# Shaping a minibinder against YjcQ

YjcQ is a protein from Bacillota bacteria, and the sequence used here may represent one domain of it. The binding site spanned a set of strands, a neighboring loop rich in charged and hydrophobic residues, and parts of nearby helices.

Target sequence: MNQIEIRITILEDLYNQAITKGRIDVMISQELLDKFHSNNIDDNFIIFNLLYLEDKGFIEVNWGVQRRIFGITITSSGCDIVEFYKLGLSFNSLNKENKFETVLKQILNSGNEVIKNSAISLINLYLSKFIS

Starting minibinder, 67 residues long: MLTLAEVLARLPDPEDRAAYLRFRAQFLRRNGGDPAALDDDSPAGRAFRELLRENAGFWNPALREDD

Predicted starting complex, target first:
């Protein structure tokens, strides 16, 4: 799994828990940890991607010492990203071009605000084409 | 089932205690309930214990309940 796949997989897990349980106070499931370990994803990369998602404002992590985590909150921005990703997969199942997924990956990898804003504009254009 | 006192006894580091208490307070604020209800067999208490069970695995082995 590449870093983008790790990030979106984490957000999807947290989002699905939040929707199923009706609360934004969540935790990474044991099933997800088992999936990462079976794909040889080192624990340091899991922590790195949690820090990345937190820095972007997609989650809030209640850190203790030495990578201990006492809880995770998924933010509205994090939910929006998952919902855009899911919508893009739905469009791609009807269209072989995977431009929406590429744009979403750019958002998740970007530390550059100009690139992030450009990707958001493309997402909004894409959505307006299929919603209206 | 671990009570608040039992959890704090298992977390000697002050930062870990603070992190646990912050998350507990957030959970109460967002999901409702009396602080005592989290230690009881209530809907809020059961939900919070479910979270602790997920929490106690890989992330916080010290909080695992033995079965």
């Amino acid at each position: 799994m590449n870093q983008i796949e790790i990030r979106i997989t984490i957000l999807e897990d947290l989002y699905n828990q939040a929707i199923t349980k009706g609360r934004i106070d969540v935790m990474i499931s044991q099933e997800l940890l088992d999936k990462f370990h079976s794909n040889n994803i080192d624990d340091n990369f899991i922590i790195f991607n949690l820090l990345y998602l937190e820095d972007k404002g997609f989650i809030e992590v209640n850190w203790g010492v030495q990578r201990r985590i006492f809880g995770i909150t998924i933010t509205s921005s994090g939910c929006d990203i998952v919902e855009f990703y899911k919508l893009g997969l739905s469009f791609n199942s009807l269209n072989k071009e995977n431009k929406f997924e590429t744009v979403l990956k750019q958002i998740l990898n970007s530390g550059n605000e100009v690139i992030k804003n450009s990707a958001i504009s493309l997402i909004n254009l894409y959505l307006s084409k299929f919603i209206s | 089932m671990l009570t608040l006192a039992e959890v704090l006894a298992r977390l000697p580091d002050p930062e870990d205690r603070a992190a646990y208490l912050r998350f507990r307070a957030q959970f109460l604020r967002r999901n409702g309930g009396d602080p005592a209800a989290l230690d009881d067999d209530s809907p809020a208490g059961r939900a919070f214990r479910e979270l602790l069970r997920e929490n106690a695995g890989f992330w916080n082995p010290a909080l695992r309940e033995d079965d």

All structures and binding outcomes here were computed by a predictive model, not measured.

In the starting complex, binder helix 2 ran from target Val65 past Phe70 to Asp25. Helix 3 met the target loop around Arg23 and Met27, and the binder's tail reached the target's helices. Each mutant carried one swap and was compared with the parent, meaning the best design up to that point. Swaps always refer to the binder.

## Contacts with the strands and helices

Leu11→Phe scored about level with the parent. Both side chains rested against target Phe70 from a binder loop, while binder Asn31 lost its packing with target Arg23 and Asn60 its packing with target Phe70. The extra ring brought no net benefit, and leucine stayed.

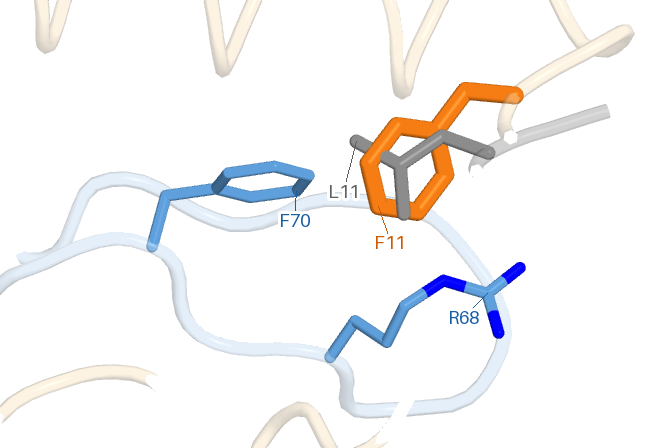
Leu11→Phe beside target Arg68 and Phe70, with the old side chain gray, the new one orange and target residues blue. The close-ups each come from a single predicted structure, whose polar contacts are dashed; only those that persist from model to model count as bonds in the text.

Glu15→Ala was predicted to bind more weakly. This helix 2 glutamate had leaned on target Val65, and the mutant could not be placed reliably. Glutamate's carbon stem can cover a hydrophobic neighbor, which alanine may have been too short to do.

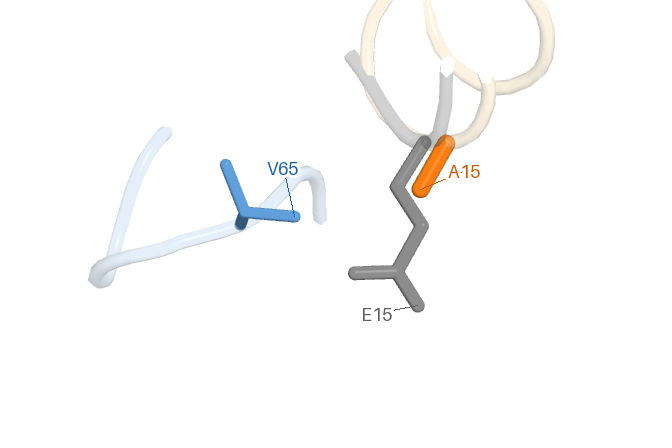
Glu15→Ala next to target Val65.

Trp59→Tyr left predicted binding essentially unchanged. The tail's tryptophan had nestled among target Ile28, Leu33, Ile46, Ile47 and Ile69. Tyrosine met the same residues plus Leu50, although the binder took a different pose. This greasy patch seemed to accept either ring, and the parent kept tryptophan.

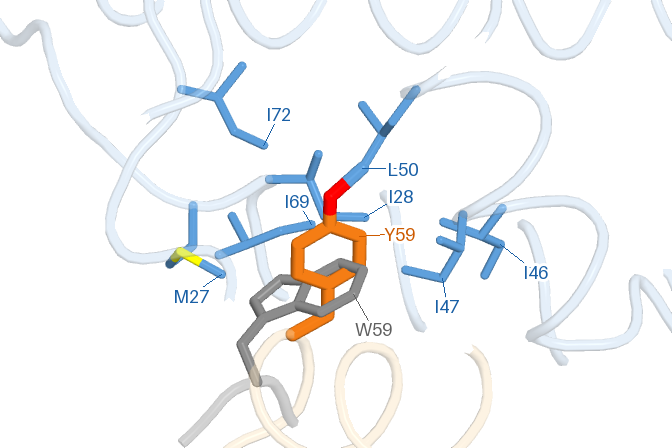
Trp59→Tyr among target Met27, Ile28, Ile46, Ile47, Leu50, Ile69 and Ile72.

## The faces of helices 2 and 3

Glu50→Tyr scored far below the parent. The swap removed a salt bridge from helix 3 to target Arg23, and no dependable binding pose emerged. A bulky neutral ring may have been a poor substitute beside that positive charge.

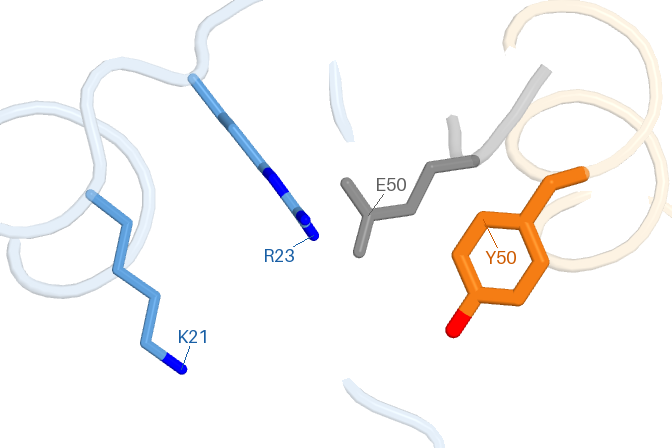
Glu50→Tyr near target Lys21 and Arg23.

Phe23→Leu roughly matched the parent in silico and was not kept. From helix 2, phenylalanine had covered target Asp25, Asn62, Phe70 and Gly71. Leucine instead met target Phe48, Leu51, Tyr52 and Asp55 in a different pose, so the tie did not show that leucine could do the ring's original job.

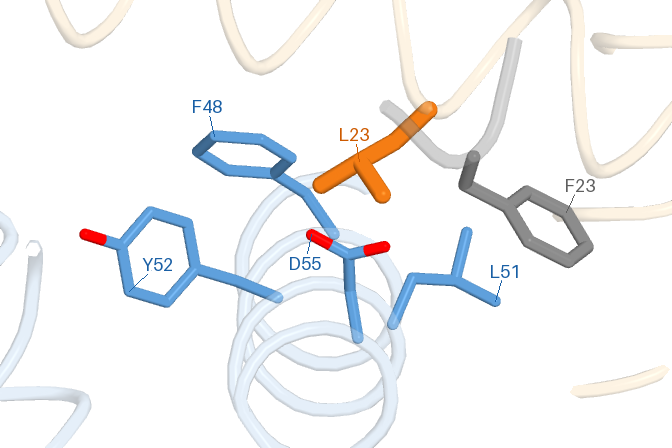
Phe23→Leu with target Phe48, Leu51, Tyr52 and Asp55, the old binder overlaid on the new pose.

Glu50→Asp made little difference to predicted binding, so glutamate remained. The shorter acid lost the bridge to target Arg23 and found no lasting partner, but binder Glu54 gained a bridge to target Lys21. The original pairing therefore looked replaceable.

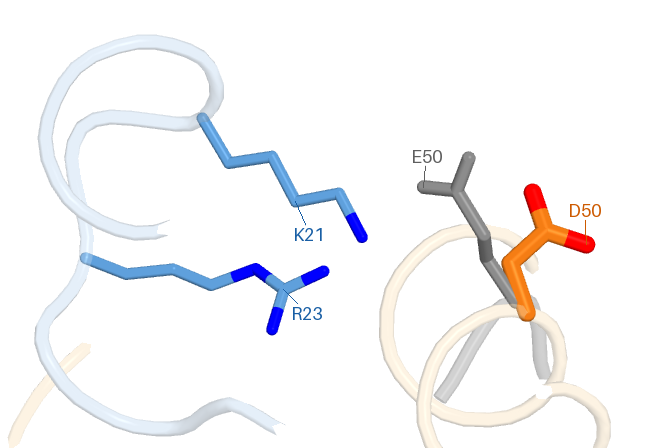
Glu50→Asp near target Lys21 and Arg23.

Glu50→Trp underperformed in silico. With the acid that paired with target Arg23 gone, the binder's placement became uncertain. Since aspartate was tolerated and both aromatics hurt, this position probably favored negative charge, modest size or both.

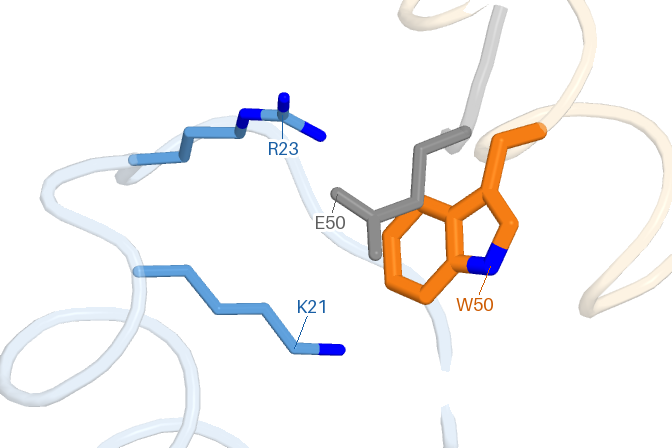
Glu50→Trp near target Lys21 and Arg23.

With Arg22→Glu, predicted binding was much weaker. Arginine had reached from helix 2 to hydrogen-bond with target Asn62, whereas the mutant had no convincing pose. Glutamate is shorter, oppositely charged and lacks arginine's hydrogen-bond donors, any of which could have mattered.

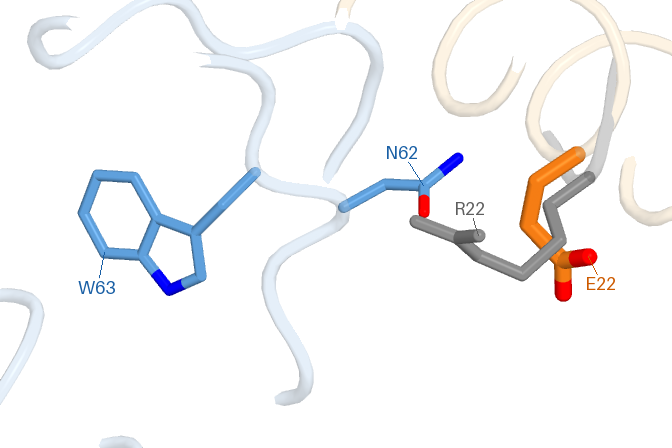
Arg22→Glu overlaid on the parent's pose, beside target Asn62 and Trp63.

## Around target Phe70 and Asp25

Leu52→Met scored above the parent and took its place. Leucine on helix 3 had made no consistent target contact, but methionine reached target Phe70, plausibly because its unbranched chain is longer and more flexible. The gain came even though binder Arg30 stopped packing against target Thr73, and binder Leu51 against target Arg23.

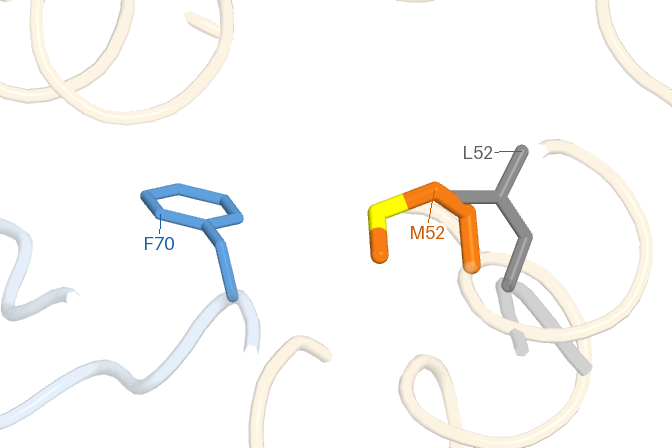
Leu52→Met beside target Phe70.

Asn60→Ile was predicted to bind more tightly and was carried forward with Met52. The tail's asparagine had touched target Phe70 and hydrogen-bonded to the backbone of Ile69. Isoleucine gave up that bond and packed against both residues, while binder Trp59 gained contact with target Leu50. Nonpolar coverage was apparently worth more here than the hydrogen bond.

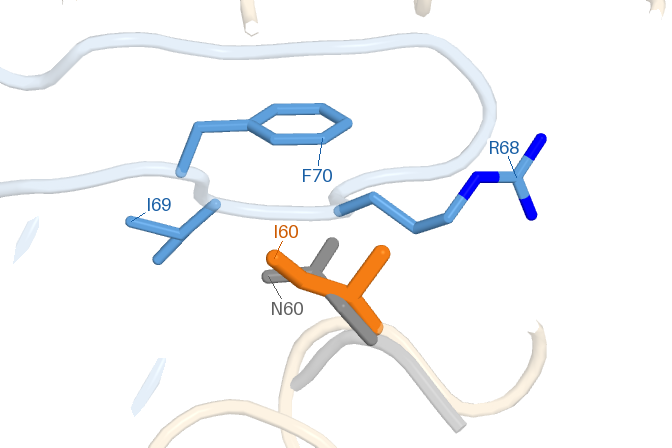
Asn60→Ile alongside target Arg68, Ile69 and Phe70.

The predicted effect of Arg30→Lys was strongly negative. Lysine preserved the salt bridge from helix 2 to target Asp25 but lost arginine's packing against target Ile24. Charge alone seemed insufficient, perhaps because arginine's broad, flat tip can pair and pack at once.

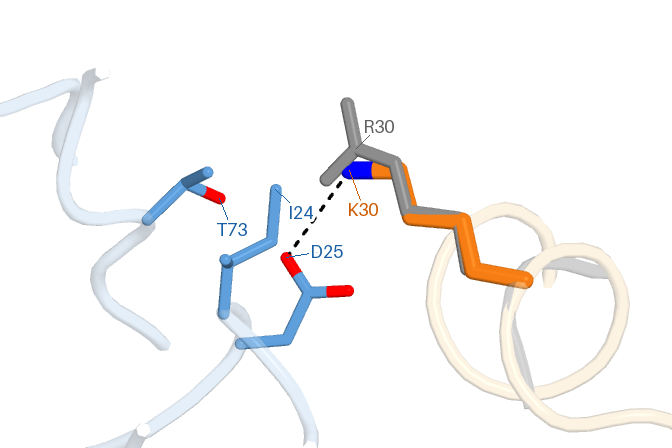
Arg30→Lys with target Ile24, Asp25 and Thr73.

Phe23→Gln fell far below the parent in silico. Glutamine still touched target Phe70 and Gly71 and formed a hydrogen bond to Asn62, which binder Arg22 now also packed against. However, target Asp25 lost both its contact with position 23 and a hydrogen bond from binder Gln26. A flexible amide probably could not replace a ring spanning the strands and loop.

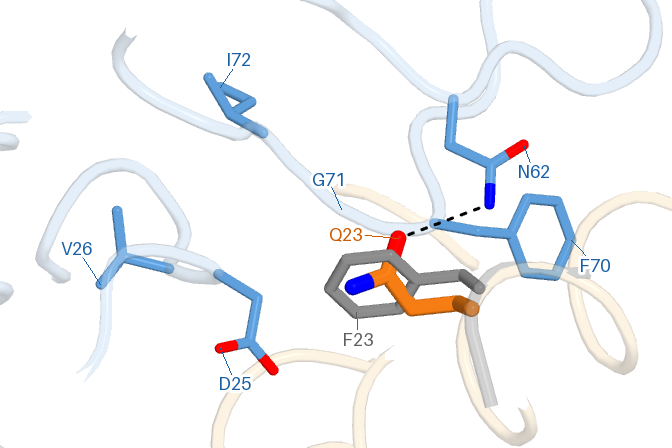
Phe23→Gln amid target Asp25, Val26, Asn62, Phe70, Gly71 and Ile72.

Met52→Trp was predicted to bind much more weakly. Methionine only grazed target Phe70 in this parent. Tryptophan made fuller contact, but binder Ile60 lost its hold on target Ile69, suggesting that the large ring disturbed the neighboring packing.

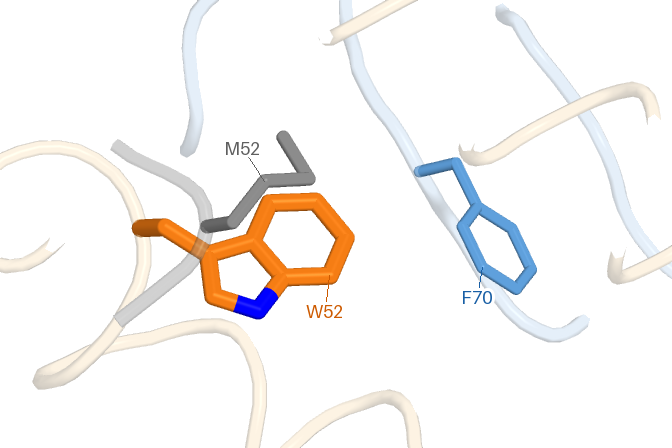
Met52→Trp beside target Phe70.

Arg30→Val underperformed by a wide margin in silico, leaving no trustworthy pose. Short, neutral valine could not reproduce the salt bridge to target Asp25 and may not have reached Ile24. Together with the lysine mutant, this pointed to a need for arginine's shape, probably along with its charge.

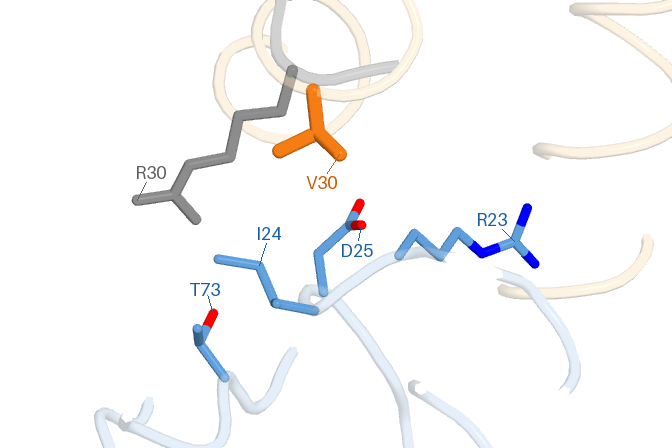
Arg30→Val near target Arg23, Ile24, Asp25 and Thr73.

## The loop before helix 2

Pro12→Thr outperformed the parent in silico and joined the retained swaps. Neither residue made a stable contact with the target, so the contacts did not explain the gain. Replacing rigid proline may have let the loop settle differently.

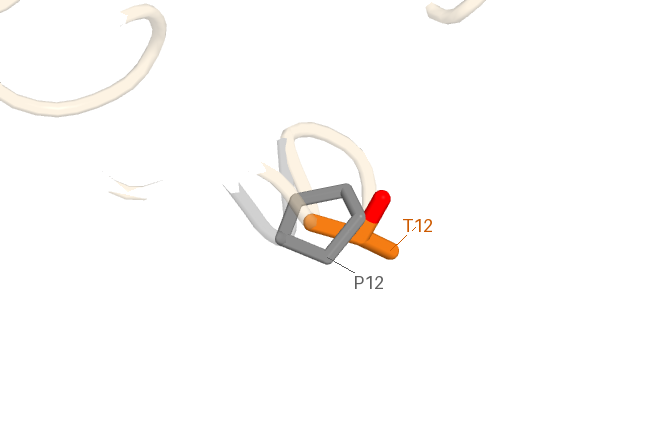
Pro12→Thr, with no target residue close enough to be drawn.

For Leu11→His, predicted binding was far weaker. Histidine still lay against target Phe70, but other contacts disappeared: binder Asn55's hydrogen bond to that residue's backbone, Trp59's packing with target Leu50, and Ile60's with target Ile69. Phenylalanine had been tolerated in an earlier parent, so polarity was a likelier cause than ring shape.

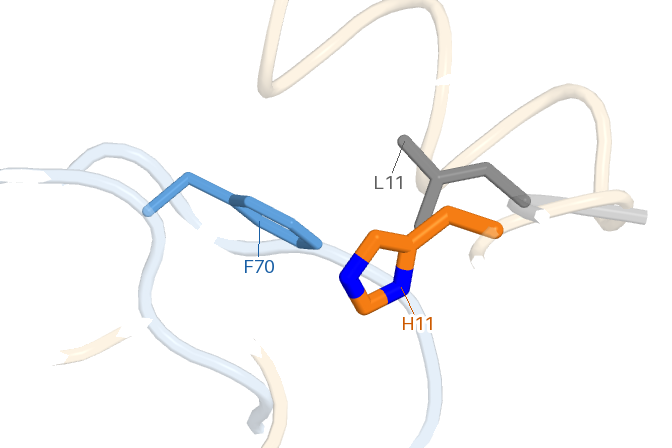
Leu11→His beside target Phe70.

## Facing the target's Arg23–Met27 loop

Asn55→Arg had a large negative effect on predicted binding. The helix 3 asparagine had rested on target Met27 while hydrogen-bonding to the backbone of Phe70, and the mutant found no well-defined pose. A long, charged side chain probably did not fit so near the target backbone.

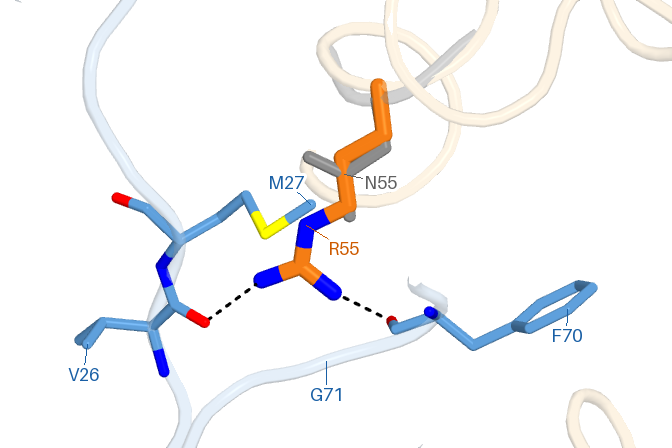
Asn55→Arg with target Val26, Met27, Phe70 and Gly71.

Phe27→Ala scored far below the parent. The helix 2 ring had lain against target Arg23 and Asp25, and without it the binder's position was unresolved. Even charged residues offer surfaces to pack against, and a methyl group likely covered too little of them.

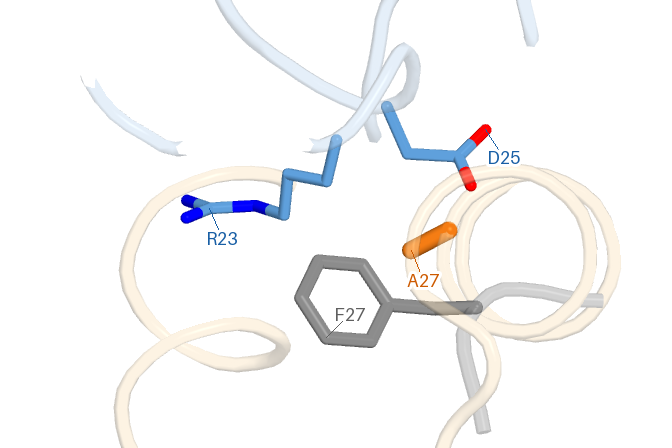
Phe27→Ala overlaid on the parent's pose, near target Arg23 and Asp25.

Phe27→Gly was also predicted to bind far more weakly. Glycine lost target Arg23 and only brushed Asp25. Binder Arg30 and Trp59 gained packing with target Asp25 and Leu33, respectively, but binder Asn31, Leu51 and Asn55 lost their respective contacts with target Arg23, Val26 and the Phe70 backbone. Glycine can loosen a helix, but helix-friendly alanine also fared poorly, making the missing ring the likelier shared cause.

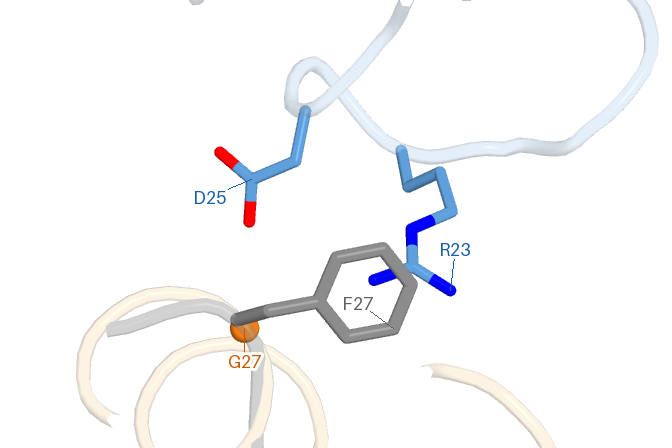
Phe27→Gly near target Arg23 and Asp25.

## The whole interface

The best design combined Pro12→Thr + Leu52→Met + Asn60→Ile. It scored far above the starting binder, and its interface was predicted with confidence. Of the new residues, only Ile60 made a steady target contact in the final model, so Met52's lasting role remained unclear.

Final sequence: MLTLAEVLARLTDPEDRAAYLRFRAQFLRRNGGDPAALDDDSPAGRAFRELMRENAGFWIPALREDD

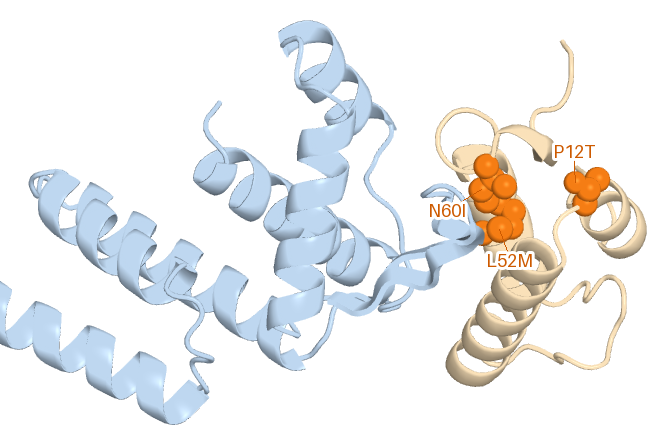
The final complex, with the target pale blue, the binder pale orange and the side chains that differ from the start as orange spheres.

Against YjcQ, the predictions favored a largely hydrophobic collar around target Phe70, including binder Ala19, Tyr20, Phe23, Ile60 and a nonpolar residue at position 11. An aromatic at binder position 59 suited the patch around target Ile28, Leu50 and Ile69. At the target loop bearing Arg23, Ile24 and Asp25, the preferred partners were a ring at binder position 27 and arginine specifically at 30.

The predictions also favored keeping binder Glu15 against target Val65, Arg22 against target Asn62, compact Asn55 against the target Phe70 backbone, and an acid at binder position 50. They disfavored polar replacements at 11 and 23, tiny residues at 15 and 27, charge reversal at 22, and bulky ones at 50, 52 and 55.